# Shaping a nanobody against a putative pre-16S rRNA nuclease

The starting design is a 118-residue nanobody that rests on a largely helical face of a putative pre-16S rRNA nuclease from Verrucomicrobiae. All the structures and binding effects here come from computation, not measurement.

Target sequence: MNALGIDHGDKRMGIAGGDALGMMAHPLEMILAKPFENFLKRLEEILAERQVEQIVVGMPRNMDGSFGPQAVKVQEFVALLEKSVTVPVRTWDERLTSVAAERALREAGINAKDAKAKVDASAAAVMLQGYLDSLSM

Starting nanobody: QVQLVESGGGLVQPGGSLRLSCVDSRSFFSAFVMNWYRQAPGKERELVAALIVALGTLYADSVKGRFTISRDNAKNTVYLQMRDLKPEDTAVYYCNLVSLAPGAPSPWGQGTQVTVSS

Computed backbone of the complex, before any changes:
Amino acid sequence: MNALGIDHGDKRMGIAGGDALGMMAHPLEMILAKPFENFLKRLEEILAERQVEQIVVGMPRNMDGSFGPQAVKVQEFVALLEKSVTVPVRTWDERLTSVAAERALREAGINAKDAKAKVDASAAAVMLQGYLDSLSM
Amino acid sequence: QVQLVESGGGLVQPGGSLRLSCVDSRSFFSAFVMNWYRQAPGKERELVAALIVALGTLYADSVKGRFTISRDNAKNTVYLQMRDLKPEDTAVYYCNLVSLAPGAPSPWGQGTQVTVSS
């Protein structure tokens, strides 16, 4: 499965790709979120160049309710994207993936502050990796 | 049940090289962190190297510049290339994979013995 991950942001979208075997995610680029038509043009170039079969968008899930408005923005983005591209689009729980990634880094000997910073800096790739890991179960 | 199998250890002279391999018994896996640990007699298990998807590699200070962790996705194998081996590298080496998917962690494998002696 050749998947592309998107980390939605108000100003910039983080883009990550999987390798050809669908095992490892890596960051690709940041694309300005607005205007949407410019974002879409660049996205479609990436979809074609990499022969993407699926888009995975990170969904901020509330465990305490604090991310309700962000989830709505992501849902609206996903709906617009689904109308605009021909490849399937799905969402993946961004929050639980980030917590799991931070824990895994700490277990690998990285302190908590650095672990959080590393996960934040590569959010799209970390989210996509969580999705890819779920498929190998 | 996921089972990791380490191999490639052996007896080597100081200054020598070995390449350790770690294979998951299933045919295919993905993981966020791929680790090598080692445990010398009478000591605690310690992290030697980590390969972290999208974030790069991490090495213990004692092996930095001598050991290289890598992954061959096509062979579903994680490697630890060890060069310029020293007697203090003598230990049983274990690999460990950390997935971001929910589930129980994989149990430790048997490990592979590395012995460096003149």

Residues are numbered sequentially along each chain, not by an antibody scheme. The binder's CDR1 loop reaches from the target's Leu21 and Met23 to the helix carrying Gln129, Asp133 and Ser136. CDR2 covers the target's Met24, Leu105 and Ile110, while CDR3 lies between that helix and the one carrying the target's Ala100 and Ala101. Each variant makes one or two swaps in the best design so far.

## CDR1 and the edge of CDR2

The first variant is Phe28Leu/Leu58Phe. Phe28 lies against the target's Leu21 and Met23, and Leu58 against its Ile110. With these swaps, the binder is predicted to underperform the starting design. It cannot be placed reliably on the target, so there are no new contacts to read, and either swap could be responsible.

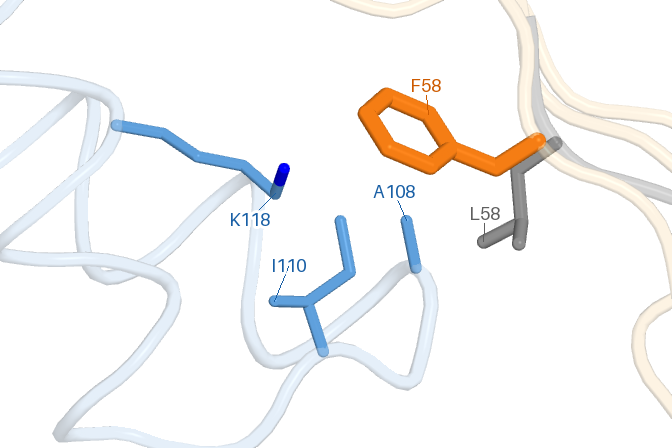
Leu58Phe near the target's Ala108, Ile110 and Lys118, with the old side chain in gray, the new one in orange and target residues in blue. Here and below, any dashes link polar atoms that lie close in one sampled model; the text goes by what most predictions agree on, which may be fewer bonds.

Ser30Gly changes a residue that touches the target's Met23 and hydrogen-bonds to its Asp133 and Ser136. The swap is a predicted loss for binding, again with an uncertain placement. Glycine has no side chain for packing or bonding and makes a loop more flexible, which may leave CDR1 poorly anchored.

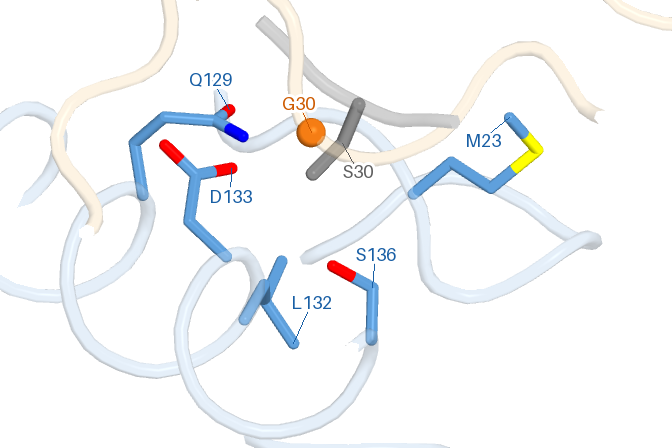
Ser30Gly with the target's Met23, Gln129, Leu132, Asp133 and Ser136.

Phe32Gly removes a ring that contacts the target's Ala101, Ala104, Leu105, Val126 and Gln129. In the model, this favors complex formation, and the variant becomes the best design so far.

The backbone of Gly32 now hydrogen-bonds to the target's Asp133, and that of Ser30 to its Ser136. The binder's Ile52 and Leu55 pick up the target's Ala104 and Val119, respectively, though a few contacts elsewhere disappear. Glycine probably lets the loop settle in a way a side chain prevents, which appears to be worth more than the ring's packing.

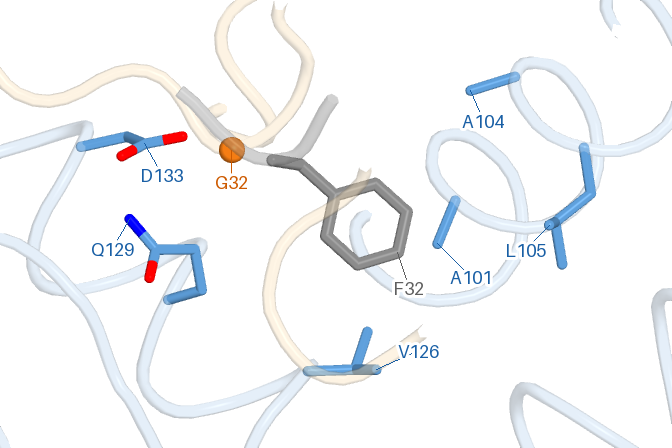
Phe32Gly among the target's Ala101, Ala104, Leu105, Val126, Gln129 and Asp133.

## CDR1 and CDR3 around the target's Asp133

Next comes Gly32Ser/Leu100Tyr. Both original residues bond to the target's Asp133 through their backbones, and Leu100 also nestles against the target's Thr97, Ala100, Ala101 and Gln129. The predicted effect on binding is strongly unfavorable.

The nanobody shifts position. Ser32 bonds to the target's Thr97 and Tyr100 to the backbone of its Gly130, but both backbone bonds to Asp133 vanish, along with several bonds from the binder's Ser30. Either larger residue could have displaced the loops, and the new polar contacts do not seem to compensate.

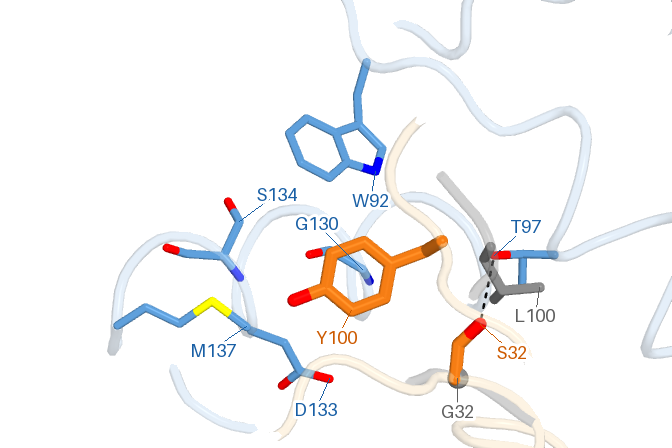
Gly32Ser/Leu100Tyr near the target's Thr97, Gly130 and Asp133, with the old binder laid onto the new pose.

Gly32Phe/Ala104Gly restores the ring at the position bonded to the target's Asp133 and trims the binder's Ala104, which touches the target's Met137. The result is a large loss in computed binding relative to the best design so far.

Phe32 again meets the target's Ala101, Ala104 and Leu105, while Gly104 only brushes its Glu107. The backbone bonds from binder positions 30, 31 and 32 are lost. The ring is the likelier cause, since removing it helped earlier, but this pair does not separate the two swaps.

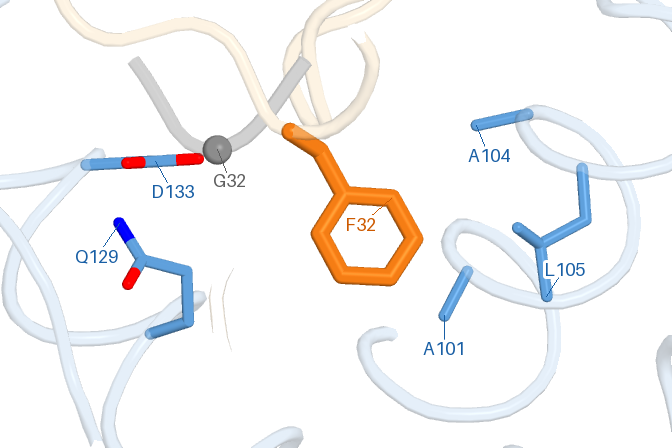
Gly32Phe beside the target's Ala101, Ala104, Leu105, Gln129 and Asp133.

## The patch around the target's Met23 and Met24

In Phe28Thr/Ser30Trp, one aromatic residue leaves CDR1 and another enters. Phe28 currently touches the target's Met23, while Ser30 bonds to the Met23 backbone and to the target's Gln129, Asp133 and Ser136. With both swaps, the binder is expected to outbind the best design so far by a wide margin, and both are carried forward.

Thr28 just grazes the target's Ser136. Trp30 spreads across the target's Met23, Met24, Leu132, Leu135 and Ser136, bonds to the backbones of Met23 and Leu132, and keeps its own backbone bond to Ser136. Tryptophan offers a broad nonpolar surface plus a ring NH, which plausibly suits a greasy patch with accessible backbone groups. The contacts point to Trp30, though Thr28 may contribute too.

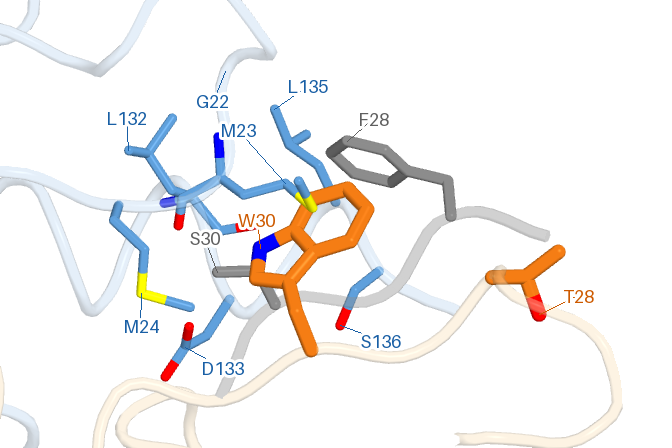
Phe28Thr/Ser30Trp by the target's Met23, Met24, Leu132, Leu135 and Ser136.

Ala50Glu/Val53Tyr alters CDR2, where Ala50 sits at the fringe of the target's Ala108 and Val53 fits against its Met24, Ala25 and Gln129. The pair is a large predicted loss for binding, and no dependable binding position emerges. Tyrosine may be too big for valine's space, or glutamate may bring a charge into nonpolar surroundings.

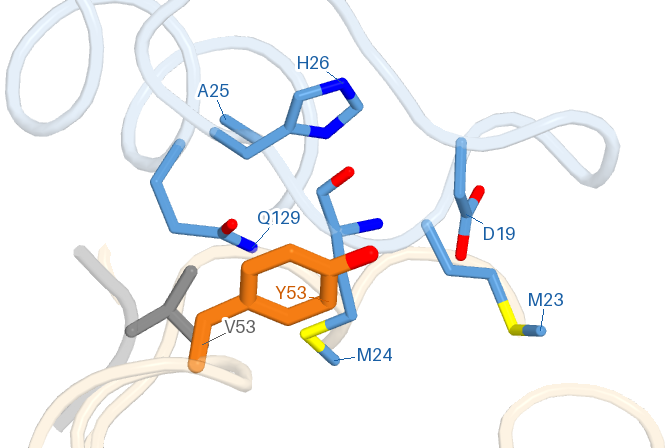
Val53Tyr near the target's Met24, Ala25 and Gln129, with the variant laid onto the earlier design's pose.

Trp30Phe/Ser99Ala puts a smaller ring on the target's Met23–Leu132 patch and removes a hydroxyl that lies just within reach of its Asp133. According to the model, this strongly disfavors complex formation.

Ala99 rests against the target's Asp133. Phe30 keeps only the Met23 contact and its backbone bond to the target's Ser136. With less reach and no ring NH, it seems unable to bridge the patch, although Ser99Ala may share the blame.

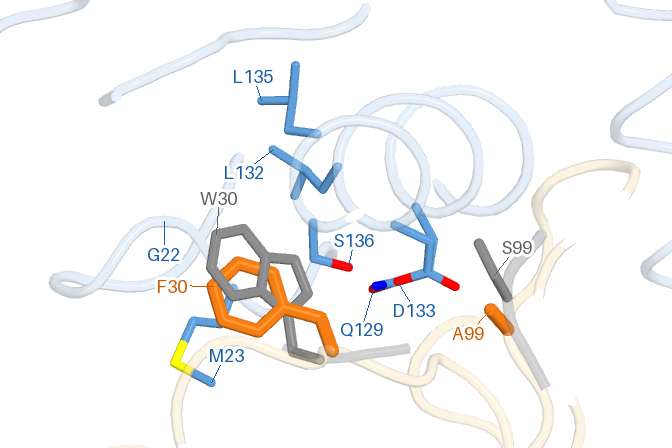
Trp30Phe/Ser99Ala with the target's Met23, Leu132, Asp133, Leu135 and Ser136.

## Position 58 and the CDR1 loop

Leu58Val shortens a side chain that lies on the target's Ala108 and Ile110. It has essentially no predicted effect on binding, and leucine stays. Valine reaches the same two residues, so a smaller aliphatic group appears to be enough to maintain this contact.

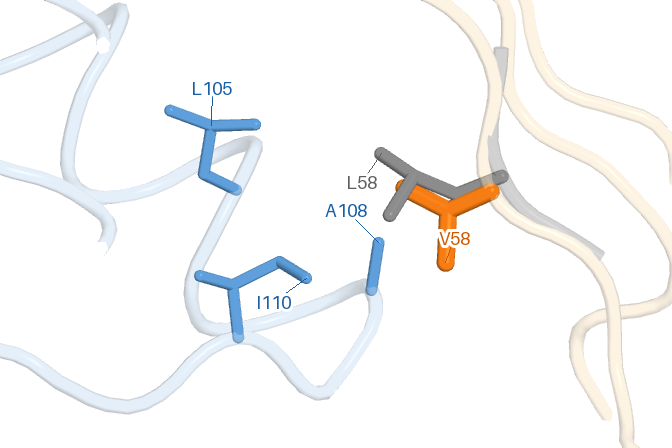
Leu58Val next to the target's Leu105, Ala108 and Ile110.

Phe29Lys/Leu58Val repeats that swap beside the target's Ala108 and Ile110 and also replaces Phe29, which has only slight contact with its Ser136. Computed binding falls far below that of the best design so far.

Val58 keeps its contacts, and since it was neutral alone, Lys29 is the likely cause. The lysine touches the target's Ser136 and bonds to the backbone of its Leu135, but neighboring Trp30 loses its bonds to the target's Met23 and Leu132. An aromatic residue at 29 may help shape the loop that presents the tryptophan.

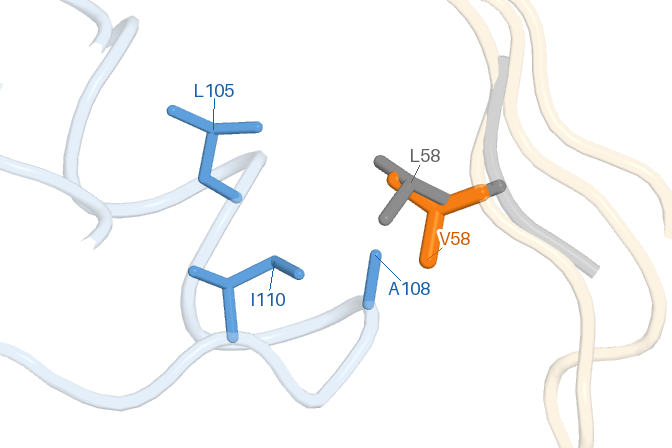
Leu58Val, one of this variant's two swaps, with the target's Leu105, Ala108 and Ile110.

Trp30Gly removes the side chain spanning the target's Met23, Met24, Leu132 and Leu135. This binder is predicted to trail the best design so far badly. Of the old contacts, only the backbone bond to the target's Ser136 survives, and a regained bond from the binder's Ala31 to the target's Asp133 does not make up the difference. As a single swap, this is the clearest evidence for the value of the tryptophan.

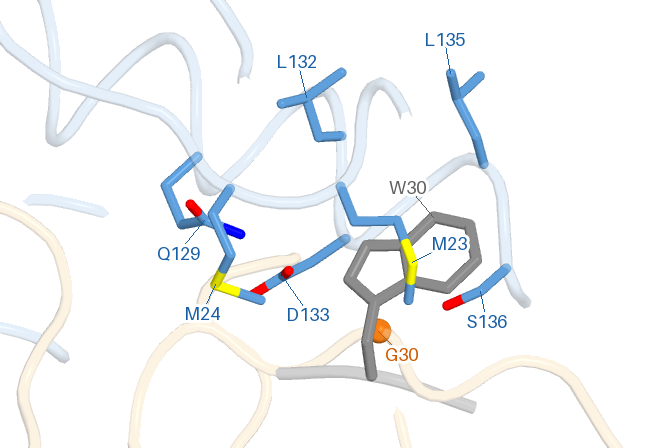
Trp30Gly with the target's Met23, Met24, Leu132, Leu135 and Ser136.

Ala31Gly/Gly32Asp changes the next two residues. Ala31 lightly contacts the target's Met24, Gln129 and Asp133, and Gly32 makes its backbone bond to Asp133. The pair is a large loss for modelled binding, with no trustworthy docked position. Asp32 would add bulk and a negative charge near the target's own aspartate, while Gly31 could loosen the loop.

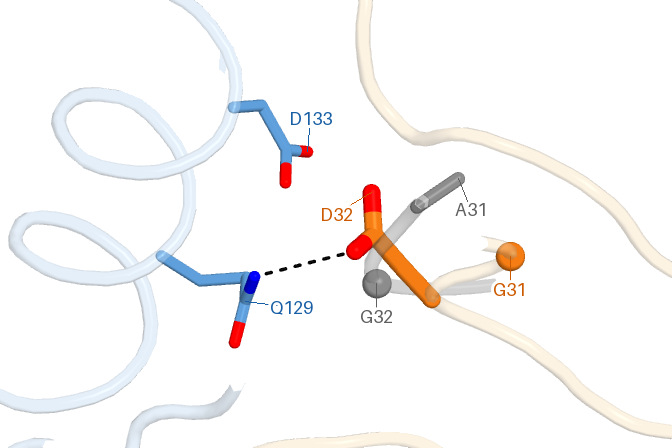
Ala31Gly/Gly32Asp near the target's Gln129 and Asp133.

Gly32Thr changes that same partner of the target's Asp133 on its own. The prediction is that it strongly disfavors complex formation, and the binder's placement is again uncertain. Threonine is uncharged and modest in size, so position 32 probably needs either the room or the backbone angles that glycine allows. That reading also fits the variants carrying Phe, Ser and Asp here.

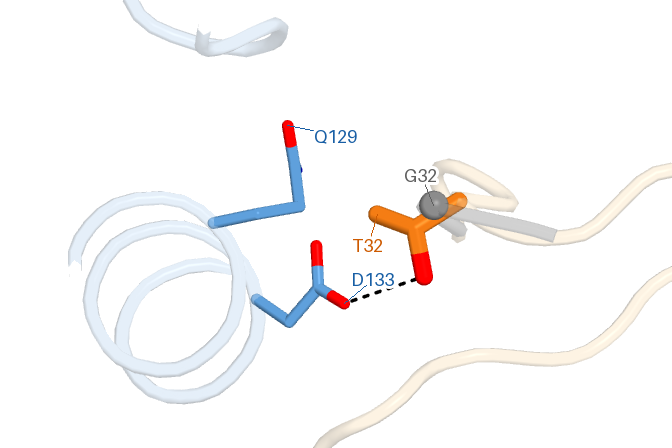
Gly32Thr near the target's Gln129 and Asp133.

## CDR3 and the rim of the interface

Leu100Ala shrinks the side chain lodged among the target's Thr97, Ala100, Ala101 and Gln129, at a position whose backbone bonds to Thr97 and Asp133. For predicted binding, it is highly unfavorable.

The nanobody moves, leaving its Ala100 only glancing contacts with the target's Trp92, Asp93 and Thr97. Even the binder's Trp30 loses its hold on the target's Met23 and Met24. Leucine seems to fill the space between the two helices and so position the whole binder. Alanine is probably too small for that job, and the earlier tyrosine may have been too large.

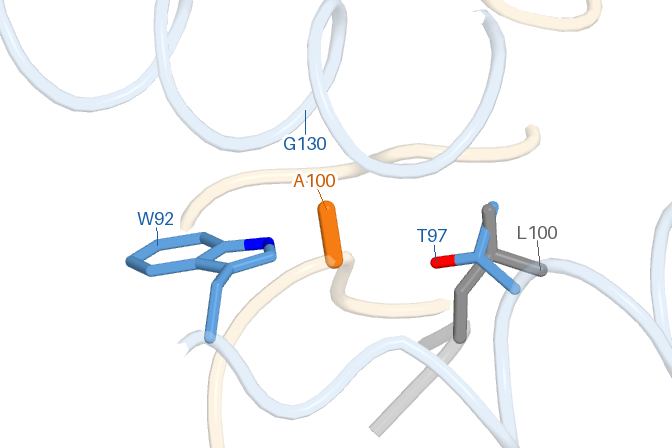
Leu100Ala near the target's Trp92, Thr97 and Gly130, with the old binder laid onto the new pose.

Thr28Ile/Phe29Tyr swaps two residues that merely skim the target's Ser136. Computed binding is on a par with the best design so far, which stays unchanged. Ile28 remains peripheral, and Tyr29 touches the target's Met137. Position 28 has little contact to lose, and tyrosine keeps the ring that may support the loop.

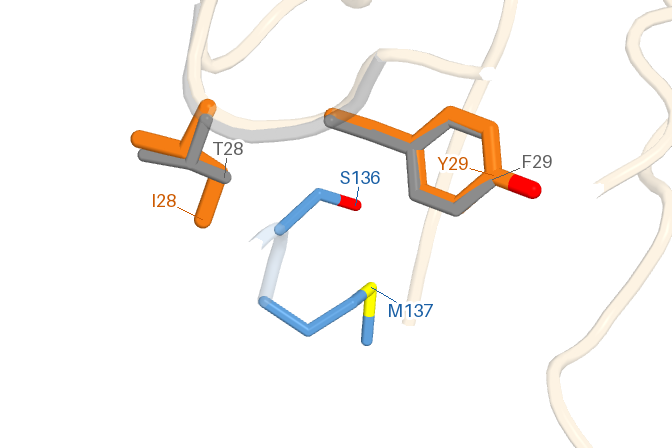
Thr28Ile/Phe29Tyr by the target's Ser136 and Met137.

Leu58Met/Ala104Gly changes the leucine on the target's Ala108 and Ile110, together with the binder's alanine against the target's Met137. With this pair, the binder is expected to outbind the best design so far, and it takes that place.

Met58 keeps both contacts and adds the target's Leu105, probably because its long, flexible chain reaches farther across this nonpolar patch. Gly104 retains only a faint contact with the target's Met137, and the binder's Leu100 no longer leans on the target's Thr97. Neither swap is tested alone, so the credit cannot be divided. Still, Gly104's presence here supports Phe32 as the problem in its earlier pairing.

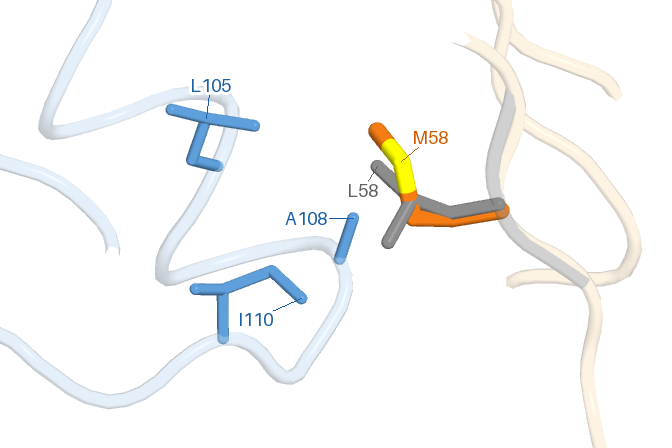
Leu58Met against the target's Leu105, Ala108 and Ile110.

Leu55Ala/Leu100Ile changes two well-packed leucines. Leu55 contacts the target's Leu105, Lys118, Val119 and Val126, and Leu100 its Ala100, Ala101 and Gln129. The pair is a large predicted loss for binding, and the model cannot settle on a placement. Alanine would give up most of the packing at 55, while isoleucine branches closer to the backbone and may fit poorly at 100. Either could explain the result.

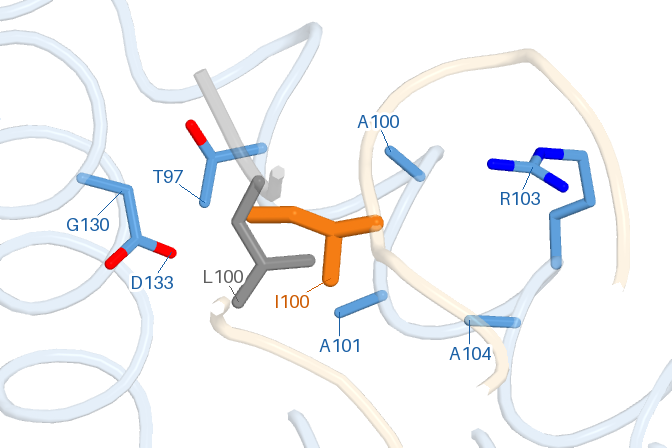
Leu100Ile near the target's Thr97, Ala100, Ala101, Gly130 and Asp133.

## What this target wants from a binder

The best design overall carries Phe28Thr/Ser30Trp/Phe32Gly/Leu58Met/Ala104Gly. It is predicted to bind far better than the starting nanobody, and its interface is modelled with confidence.

Final nanobody: QVQLVESGGGLVQPGGSLRLSCVDSRSTFWAGVMNWYRQAPGKERELVAALIVALGTMYADSVKGRFTISRDNAKNTVYLQMRDLKPEDTAVYYCNLVSLAPGGPSPWGQGTQVTVSS

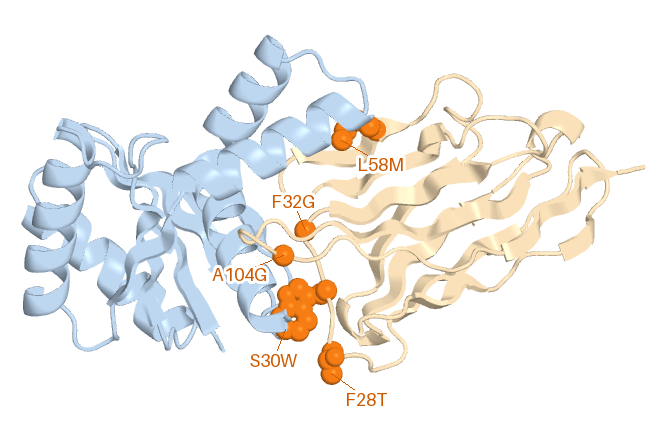
The final complex, with the target in pale blue, the binder in pale orange and the side chains that differ from the start as orange spheres.

The predictions favor an interface built on three binder positions. Tryptophan at 30 covers the target's Met23, Met24, Leu132 and Leu135 while bonding to its backbone. Glycine at 32 lets CDR1 make a backbone bond to the target's Asp133. Leucine at 100 fits between the target's helices and bonds to the same aspartate through its backbone.

In CDR2, they favor nonpolar side chains: Val53 against the target's Met24 and Ala25, Leu55 against its Leu105, Val119 and Val126, and an aliphatic residue at 58. The preference for methionine there, like those for Val53 and Leu55, rests on paired swaps. Position 28 looks more tolerant, while 29 appears to do best with an aromatic ring.

They disfavor adding a side chain at 32, shrinking Trp30, changing the size or shape of Leu100, and putting lysine at 29. Above all, a new contact seems to be a poor trade whenever it disturbs the hold of Trp30 or the backbone bonds to the target's Asp133 from positions 32 and 100.